User: What is the target?

Advisor: It is a possible NADPH-dependent carbonyl reductase from Bacilli, perhaps just one domain of it.

User: These are the sequences, with the binder, a nanobody, numbered sequentially along its chain.

Target: MGIFKPMNYFDIDEATWQKFIDVNVYSGNALAKFYLSKMLDKDFGRIIFIASEEAIMPSGEMPQYSLTKTMNLSIAKSLSKLTAGTHVTVNTIMPGSTLTEGVEAMINNMYKDFDLPKKEWESDFMKNHRPLSQIQRLIRPEEIGRFVTFVASPYASSFSGEALRLDGGLVPTIF

Starting nanobody: EVQLVESGGGVVQPGGSLRLSCVASRITVSTSMMAWYRQTPGNQRDWLATITALGTLYYADSVKGRFTVSRDNAKNTVYLQMNSLRPEDTALYYCRDALYDYWGQGTLVTVSS

Structure prediction before any mutation:
Amino acid sequence: MGIFKPMNYFDIDEATWQKFIDVNVYSGNALAKFYLSKMLDKDFGRIIFIASEEAIMPSGEMPQYSLTKTMNLSIAKSLSKLTAGTHVTVNTIMPGSTLTEGVEAMINNMYKDFDLPKKEWESDFMKNHRPLSQIQRLIRPEEIGRFVTFVASPYASSFSGEALRLDGGLVPTIF
Amino acid sequence: EVQLVESGGGVVQPGGSLRLSCVASRITVSTSMMAWYRQTPGNQRDWLATITALGTLYYADSVKGRFTVSRDNAKNTVYLQMNSLRPEDTALYYCRDALYDYWGQGTLVTVSS
Repeated sequence: MGIFKPMNYFDIDEATWQKFIDVNVYSGNALAKFYLSKMLDKDFGRIIFIASEEAIMPSGEMPQYSLTKTMNLSIAKSLSKLTAGTHVTVNTIMPGSTLTEGVEAMINNMYKDFDLPKKEWESDFMKNHRPLSQIQRLIRPEEIGRFVTFVASPYASSFSGEALRLDGGLVPTIF
Repeated sequence: EVQLVESGGGVVQPGGSLRLSCVASRITVSTSMMAWYRQTPGNQRDWLATITALGTLYYADSVKGRFTVSRDNAKNTVYLQMNSLRPEDTALYYCRDALYDYWGQGTLVTVSS
């Protein structure tokens, strides 16, 4: 489980930096360490870290969050080296802007007071604050879940050490 | 320190004009969603106008055609031009950054004879 919040860089105190690292990085790494050993013993497993497009294209809106997602990419790549020659894979998924409770709270704070109909808030946010998105909508959690299910399956055997972008075209570069 | 500082309030006769300014510190107005609100004693803050990061403008029906929001990115400042002022426009006017949810201290506008 990760935490997400837009924060101005000058308001991020040391305790907040530590909290984001503990929740978004150390918790996932502890689980990976525990299960990786068991997966190697059985010669099968799938470790999947959930990062974000913020890991490779920080917006500047949430520098503490973006940092933790880059850390997830680094850890996942390092762990994938330990699985060489096995049927265990370690990958990261990088979702774009997704309709989560945190993103909902952000959009609600931005839009709650003016008389734009609520059904238009998402498209207005994408147009004005995520203009590089090609799909011009928030990704839905089930779209992420379907891809995670495939990557976790035996059929995703040729992916390891990959940072798999699932961002609706938000990041404008090929790689 | 993050700050929004409003200025330009004062006393004006009905039909007059005022321009309010909101100077931002450690917030970049051109990449945020900036808004103006007003409040009369005993009431909730009423939204008036918004300028988005891409410059899209939104207005409450009560001020449409009379008020104009704009910004000067070089001065990191948001403006509210208020024309054809009425006594009911008397209020404390606030600037807000809706991305980070910061508020200024407000500037008082009084419209009276």

Where is the site?

Advisor: It spans the target's Pro6 to Asp11, Glu61, Asn109 to Asp115, and a helical patch around Asp124 and Asn128. Every structure here, like every gain, loss or tie, is a computational estimate rather than a measurement. Each trial is compared with the baseline, the best design so far.

User: What does Leu54Val do in the binder's CDR2?

Advisor: Predicted affinity is about the same. The shorter valine rests against the target's Asn128 as leucine does, so leucine's extra reach seems unnecessary. The baseline stays.

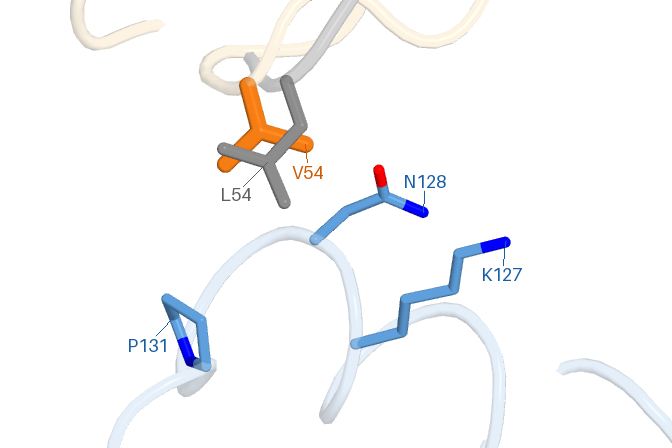
Leu54Val beside the target's Asn128, with the old side chain gray, the new one orange and target residues blue. In every panel, a dashed line is a polar contact in that particular model; the text goes by what most predictions agree on, which may be fewer bonds.

User: What about Ile27Lys/Thr52His, in CDR1 and CDR2?

Advisor: The pair comes out level in the prediction and is not kept. Ile27 only grazes the target's Asn8, while lysine lies against Phe10. His52 trades threonine's hydrogen bond to Asn128 for bonds to Asp124 and His129, and touches Tyr111. The binder's Arg26 loses its backbone bond to Asn8, so gains and losses may cancel.

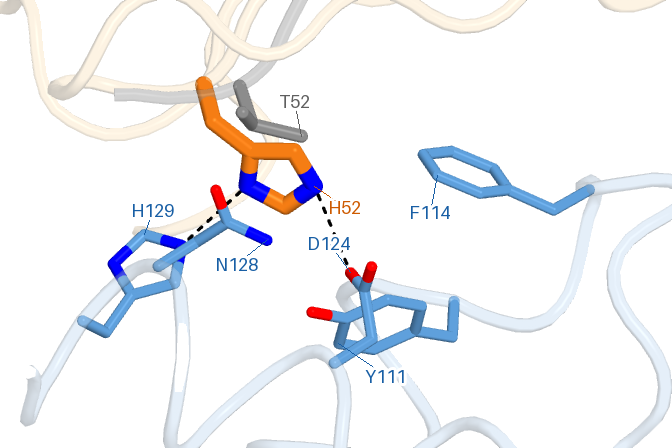
Thr52His with the target's Tyr111, Asp124, Asn128 and His129.

User: And Tyr102Ile in CDR3?

Advisor: The modelled interaction is essentially unchanged. Tyrosine sits against the target's Asn8 and Asp11 and hydrogen-bonds to Asp11, whereas isoleucine merely brushes Asp11. That bond appears dispensable, though the baseline keeps tyrosine.

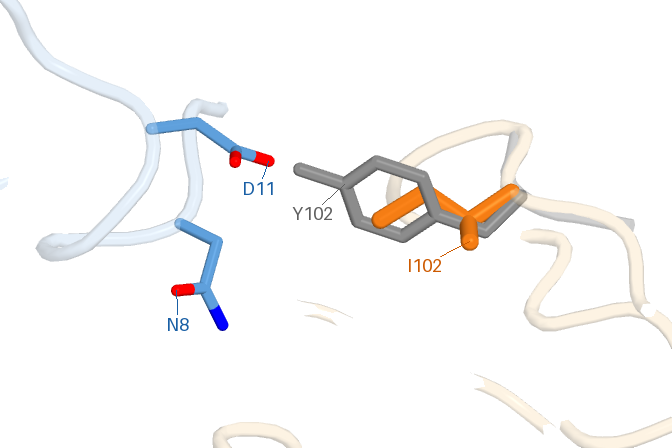
Tyr102Ile near the target's Asn8 and Asp11.

User: How does Met33Leu/Leu54Phe/Leu99Gln fare, with a mutation in each CDR?

Advisor: It underperforms in silico and is dropped. Met33 nestles against the target's Met110, Tyr111 and Phe114, and leucine loses Tyr111. Phe54 keeps leucine's contact with Asn128. Polar Gln99 gives up Leu99's packing on Pro6 and Glu61 for glancing contacts. Poorer packing could explain the result, but no single mutation can be blamed.

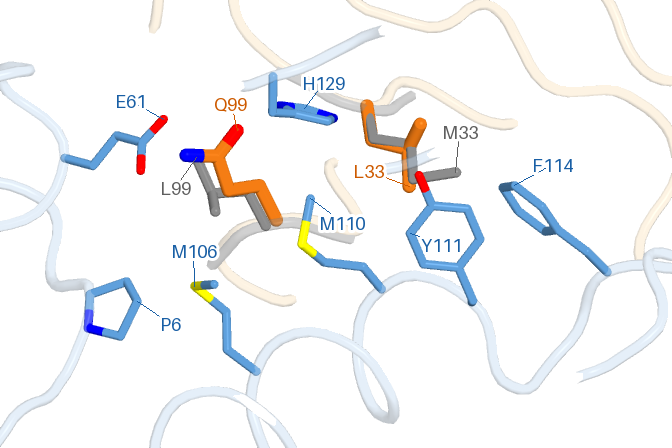
Met33Leu and Leu99Gln with the target's Pro6, Glu61, Met110, Tyr111 and Phe114.

User: What happens with Leu54Gly?

Advisor: Predicted affinity is higher, and Gly54 joins the baseline. Side-chain packing on the target's Asn128 gives way to a hydrogen bond between the two backbones. Glycine probably allows an approach or loop shape that leucine and valine do not.

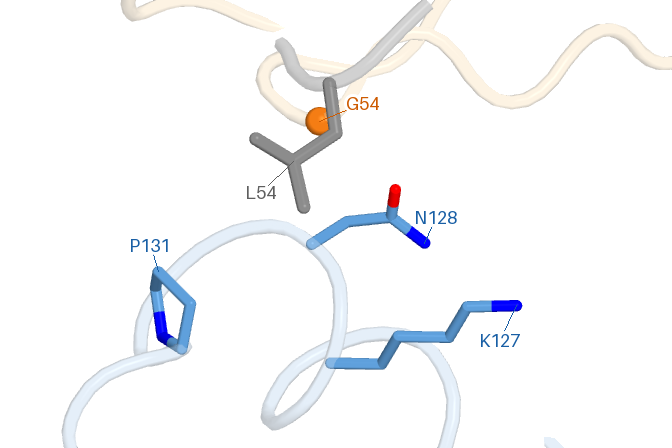
Leu54Gly with the target's Lys127, Asn128 and Pro131.

User: What about Asp101Arg in CDR3?

Advisor: It ties in silico, so Asp101 stays. Aspartate scarcely reaches the target's Asn109. Arginine packs against it, but brings positive charge near Lys112. The binder's Arg96 also loses its hydrogen bond to Asn109 and its salt bridge to Asp113, perhaps offsetting any benefit.

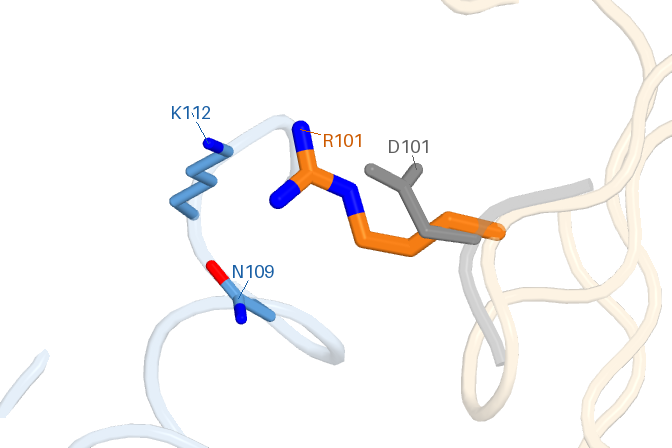
Asp101Arg near the target's Asn109 and Lys112.

User: And Tyr100His, next door?

Advisor: The modelled interaction gets weaker, and the baseline stands. Tyrosine lies across the target's Pro6, Met7, Asn8 and Glu61, while histidine holds no stable contact in this design. The binder's Ala98 loses a backbone bond to Asn109 and Leu99 leaves Pro6, suggesting that CDR3 loosens.

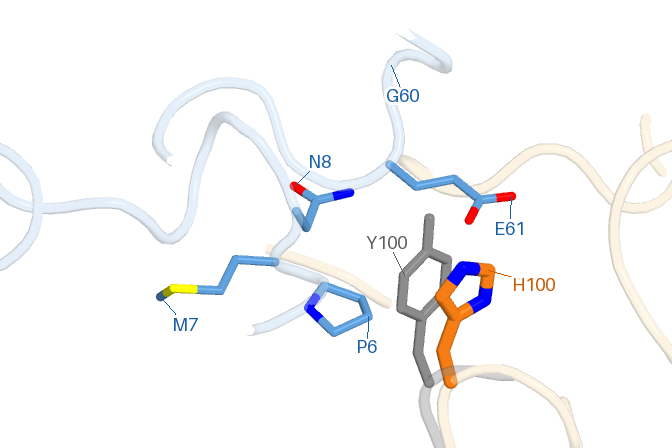
Tyr100His with the target's Pro6, Met7, Asn8 and Glu61.

User: What does Ala53Gly do in CDR2?

Advisor: Predicted affinity hardly moves. Alanine's packing on the target's His129 is replaced by a hydrogen bond from the glycine backbone to the same residue, apparently an even trade. Ala53 remains.

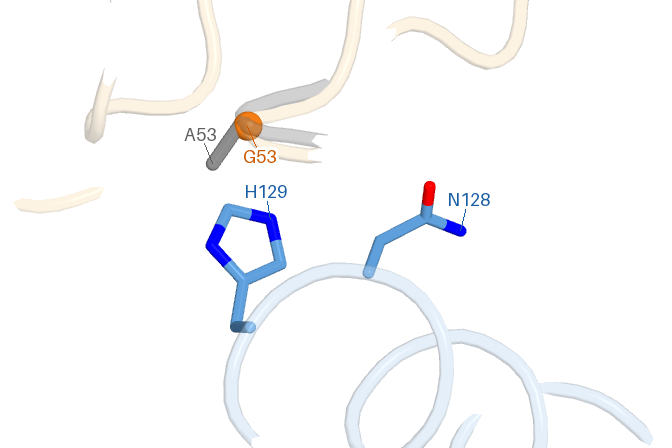
Ala53Gly beside the target's Asn128 and His129.

User: How about Gly54Phe/Tyr100Arg?

Advisor: This comes out far behind in the prediction and is set aside. Phe54 packs on the target's Asn128 and Pro131, but forfeits the bond between backbones. Arg100 keeps only Asn8 from tyrosine's footprint, and the binder's Ala98 again loses its bond to Asn109. Both loops seem to lose an anchor, though their shares cannot be separated.

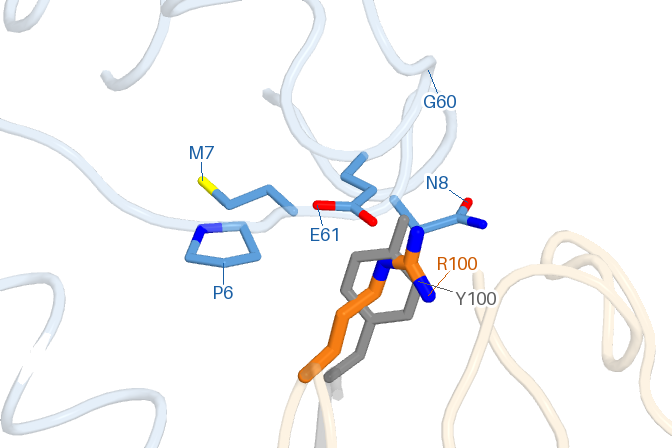
Tyr100Arg with the target's Pro6, Met7, Asn8 and Glu61.

User: And Thr56Ser/Ala98Lys, in CDR2 and CDR3?

Advisor: The pair outperforms the baseline in silico, and both mutations are carried forward. Serine preserves threonine's hydrogen bond to the target's Asn128. Like alanine, Lys98 bonds to Asn109, and it adds packing on Met110 and a salt bridge to Asp113, while the binder's Arg96 lets go of Asn109. A long chain with a positive tip plausibly suits a greasy residue beside an acid, but neither mutation is tested alone.

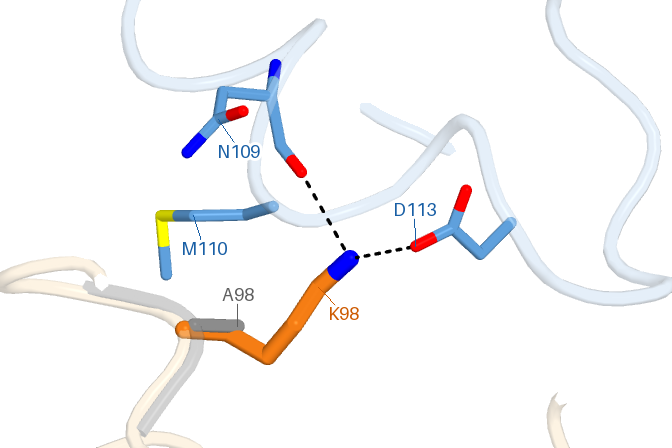
Ala98Lys with the target's Asn109, Met110 and Asp113.

User: What follows from Ser56Trp?

Advisor: Predicted affinity is much lower, so serine stays. Tryptophan leans on the target's Lys127 and Asn128 but loses the hydroxyl's hydrogen bond. The binder's Ala53 leaves His129, and Gly54 still bonds to Asn128, but no longer backbone to backbone. The bulky ring probably displaces CDR2.

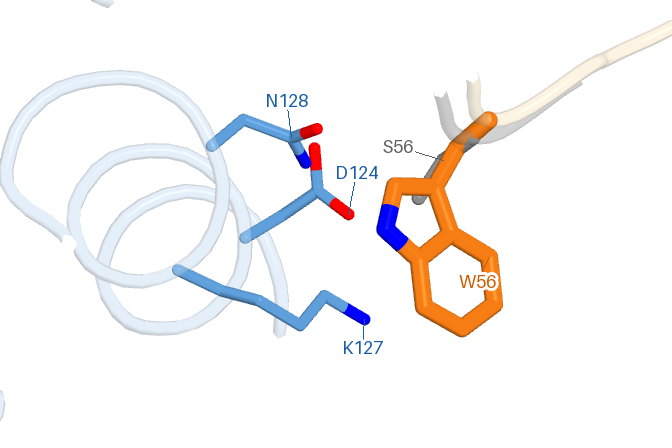
Ser56Trp with the target's Asp124, Lys127 and Asn128.

User: What about Met33Tyr in CDR1?

Advisor: It comes out behind in the prediction and is not adopted. Tyrosine keeps methionine's contacts with the target's Met110, Tyr111 and Phe114, adds His129 and hydrogen-bonds to Tyr111. The binder's Ala53 loses its packing on His129, but the contacts do not clearly explain the decline.

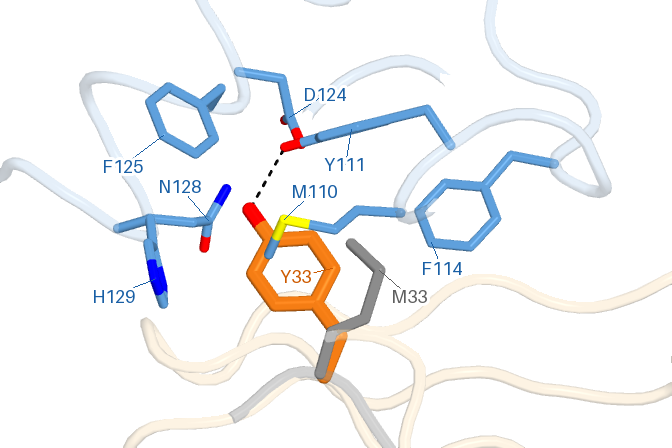
Met33Tyr with the target's Met110, Tyr111, Phe114 and His129.

User: And Tyr102His?

Advisor: The modelled interaction holds steady, leaving the baseline as it is. Histidine keeps the hydrogen bond to the target's Asp11 but sheds the packing on Asn8 and Asp11. As with isoleucine, the position looks tolerant.

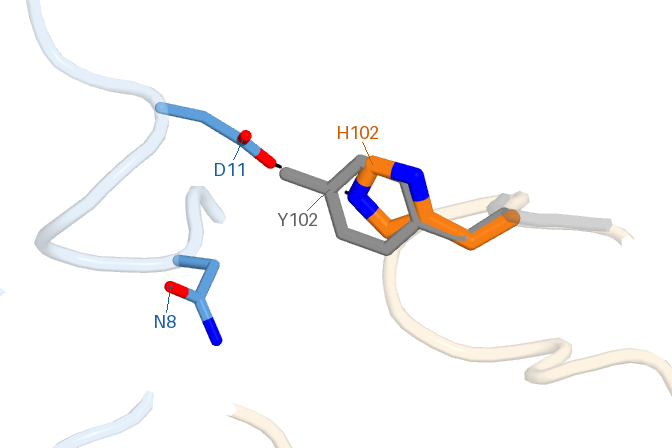
Tyr102His near the target's Asn8 and Asp11.

User: What does Val29Ile do in CDR1?

Advisor: It makes no real difference in silico, and valine stays. Neither residue has a lasting contact with the target, so the extra carbon presumably has nothing to engage.

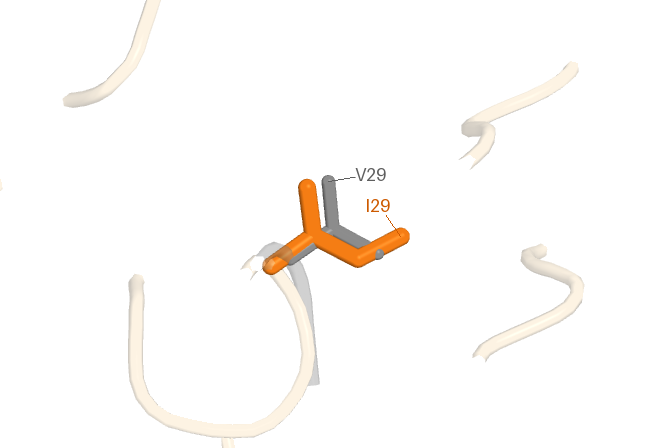
Val29Ile, with no target residue close enough to draw.

User: How does Met33Tyr/Ala53Ser/Tyr100His fare?

Advisor: The modelled interaction gets stronger, and this becomes the baseline. Tyr33 extends methionine's packing to the target's Asn128 and His129 and hydrogen-bonds to Tyr111. Where alanine only packed on His129, Ser53 bonds to it and to the Asn128 backbone. His100 now covers tyrosine's whole footprint and adds bonds to the backbones of Met7 and Glu61. The binder's Arg96 loses its salt bridge to Asp113.

Met33Tyr alone underperforms in silico, as does Tyr100His on an earlier baseline, so context appears to matter. Serine may help accommodate Tyr33 around His129, but Ala53Ser is never isolated and cannot take the credit.

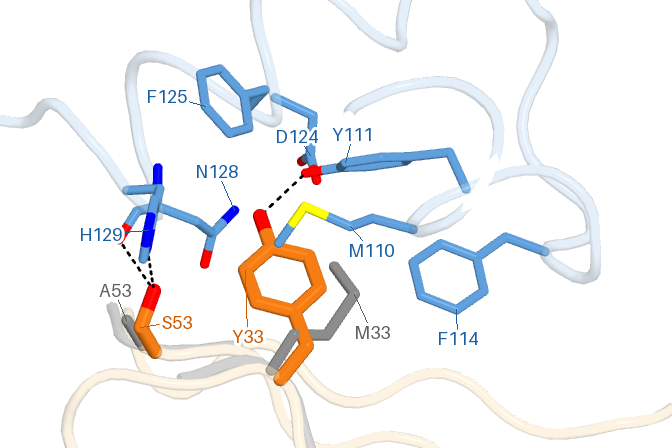
Met33Tyr and Ala53Ser with the target's Met110, Tyr111, Phe114, Asn128 and His129.

User: Which design is best overall?

Advisor: The one carrying Met33Tyr/Ala53Ser/Leu54Gly/Thr56Ser/Ala98Lys/Tyr100His. It comes out far ahead of the start in the prediction, with a confidently modelled interface.

Final nanobody: EVQLVESGGGVVQPGGSLRLSCVASRITVSTSYMAWYRQTPGNQRDWLATITSGGSLYYADSVKGRFTVSRDNAKNTVYLQMNSLRPEDTALYYCRDKLHDYWGQGTLVTVSS

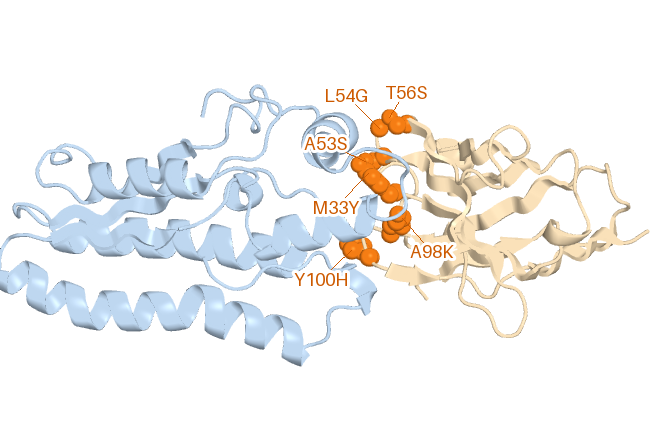
The whole final complex, with the target pale blue, the binder pale orange and side chains that differ from the start as orange spheres.

User: So what does this target want from a binder?

Advisor: The predictions favor a compact CDR2 that hydrogen-bonds to the target's Asn128 and His129, with glycine at binder position 54 and small hydroxyl side chains at 52, 53 and 56.

The target's Met110, Tyr111 and Phe114 suit a large residue at binder position 33: methionine, or tyrosine when accompanied by Ser53 and His100. The binder's Trp47 and Tyr58 also cover Phe114, though neither is varied. The target's Asp113 is met by a hydrogen bond from the binder's Tyr37 and the positive tip of Lys98.

At binder position 100, the predictions favor a ring across the target's Pro6 to Asn8 and Glu61, with histidine fitting only in the final combination. Binder positions 29, 101 and 102 tolerate the substitutions tried.

They disfavor tryptophan at 56, as well as the combinations containing Phe54 with Arg100 or with Leu33 and Gln99. Added contacts alone do not guarantee higher predicted affinity, so each mutation needs judging alongside its neighbours.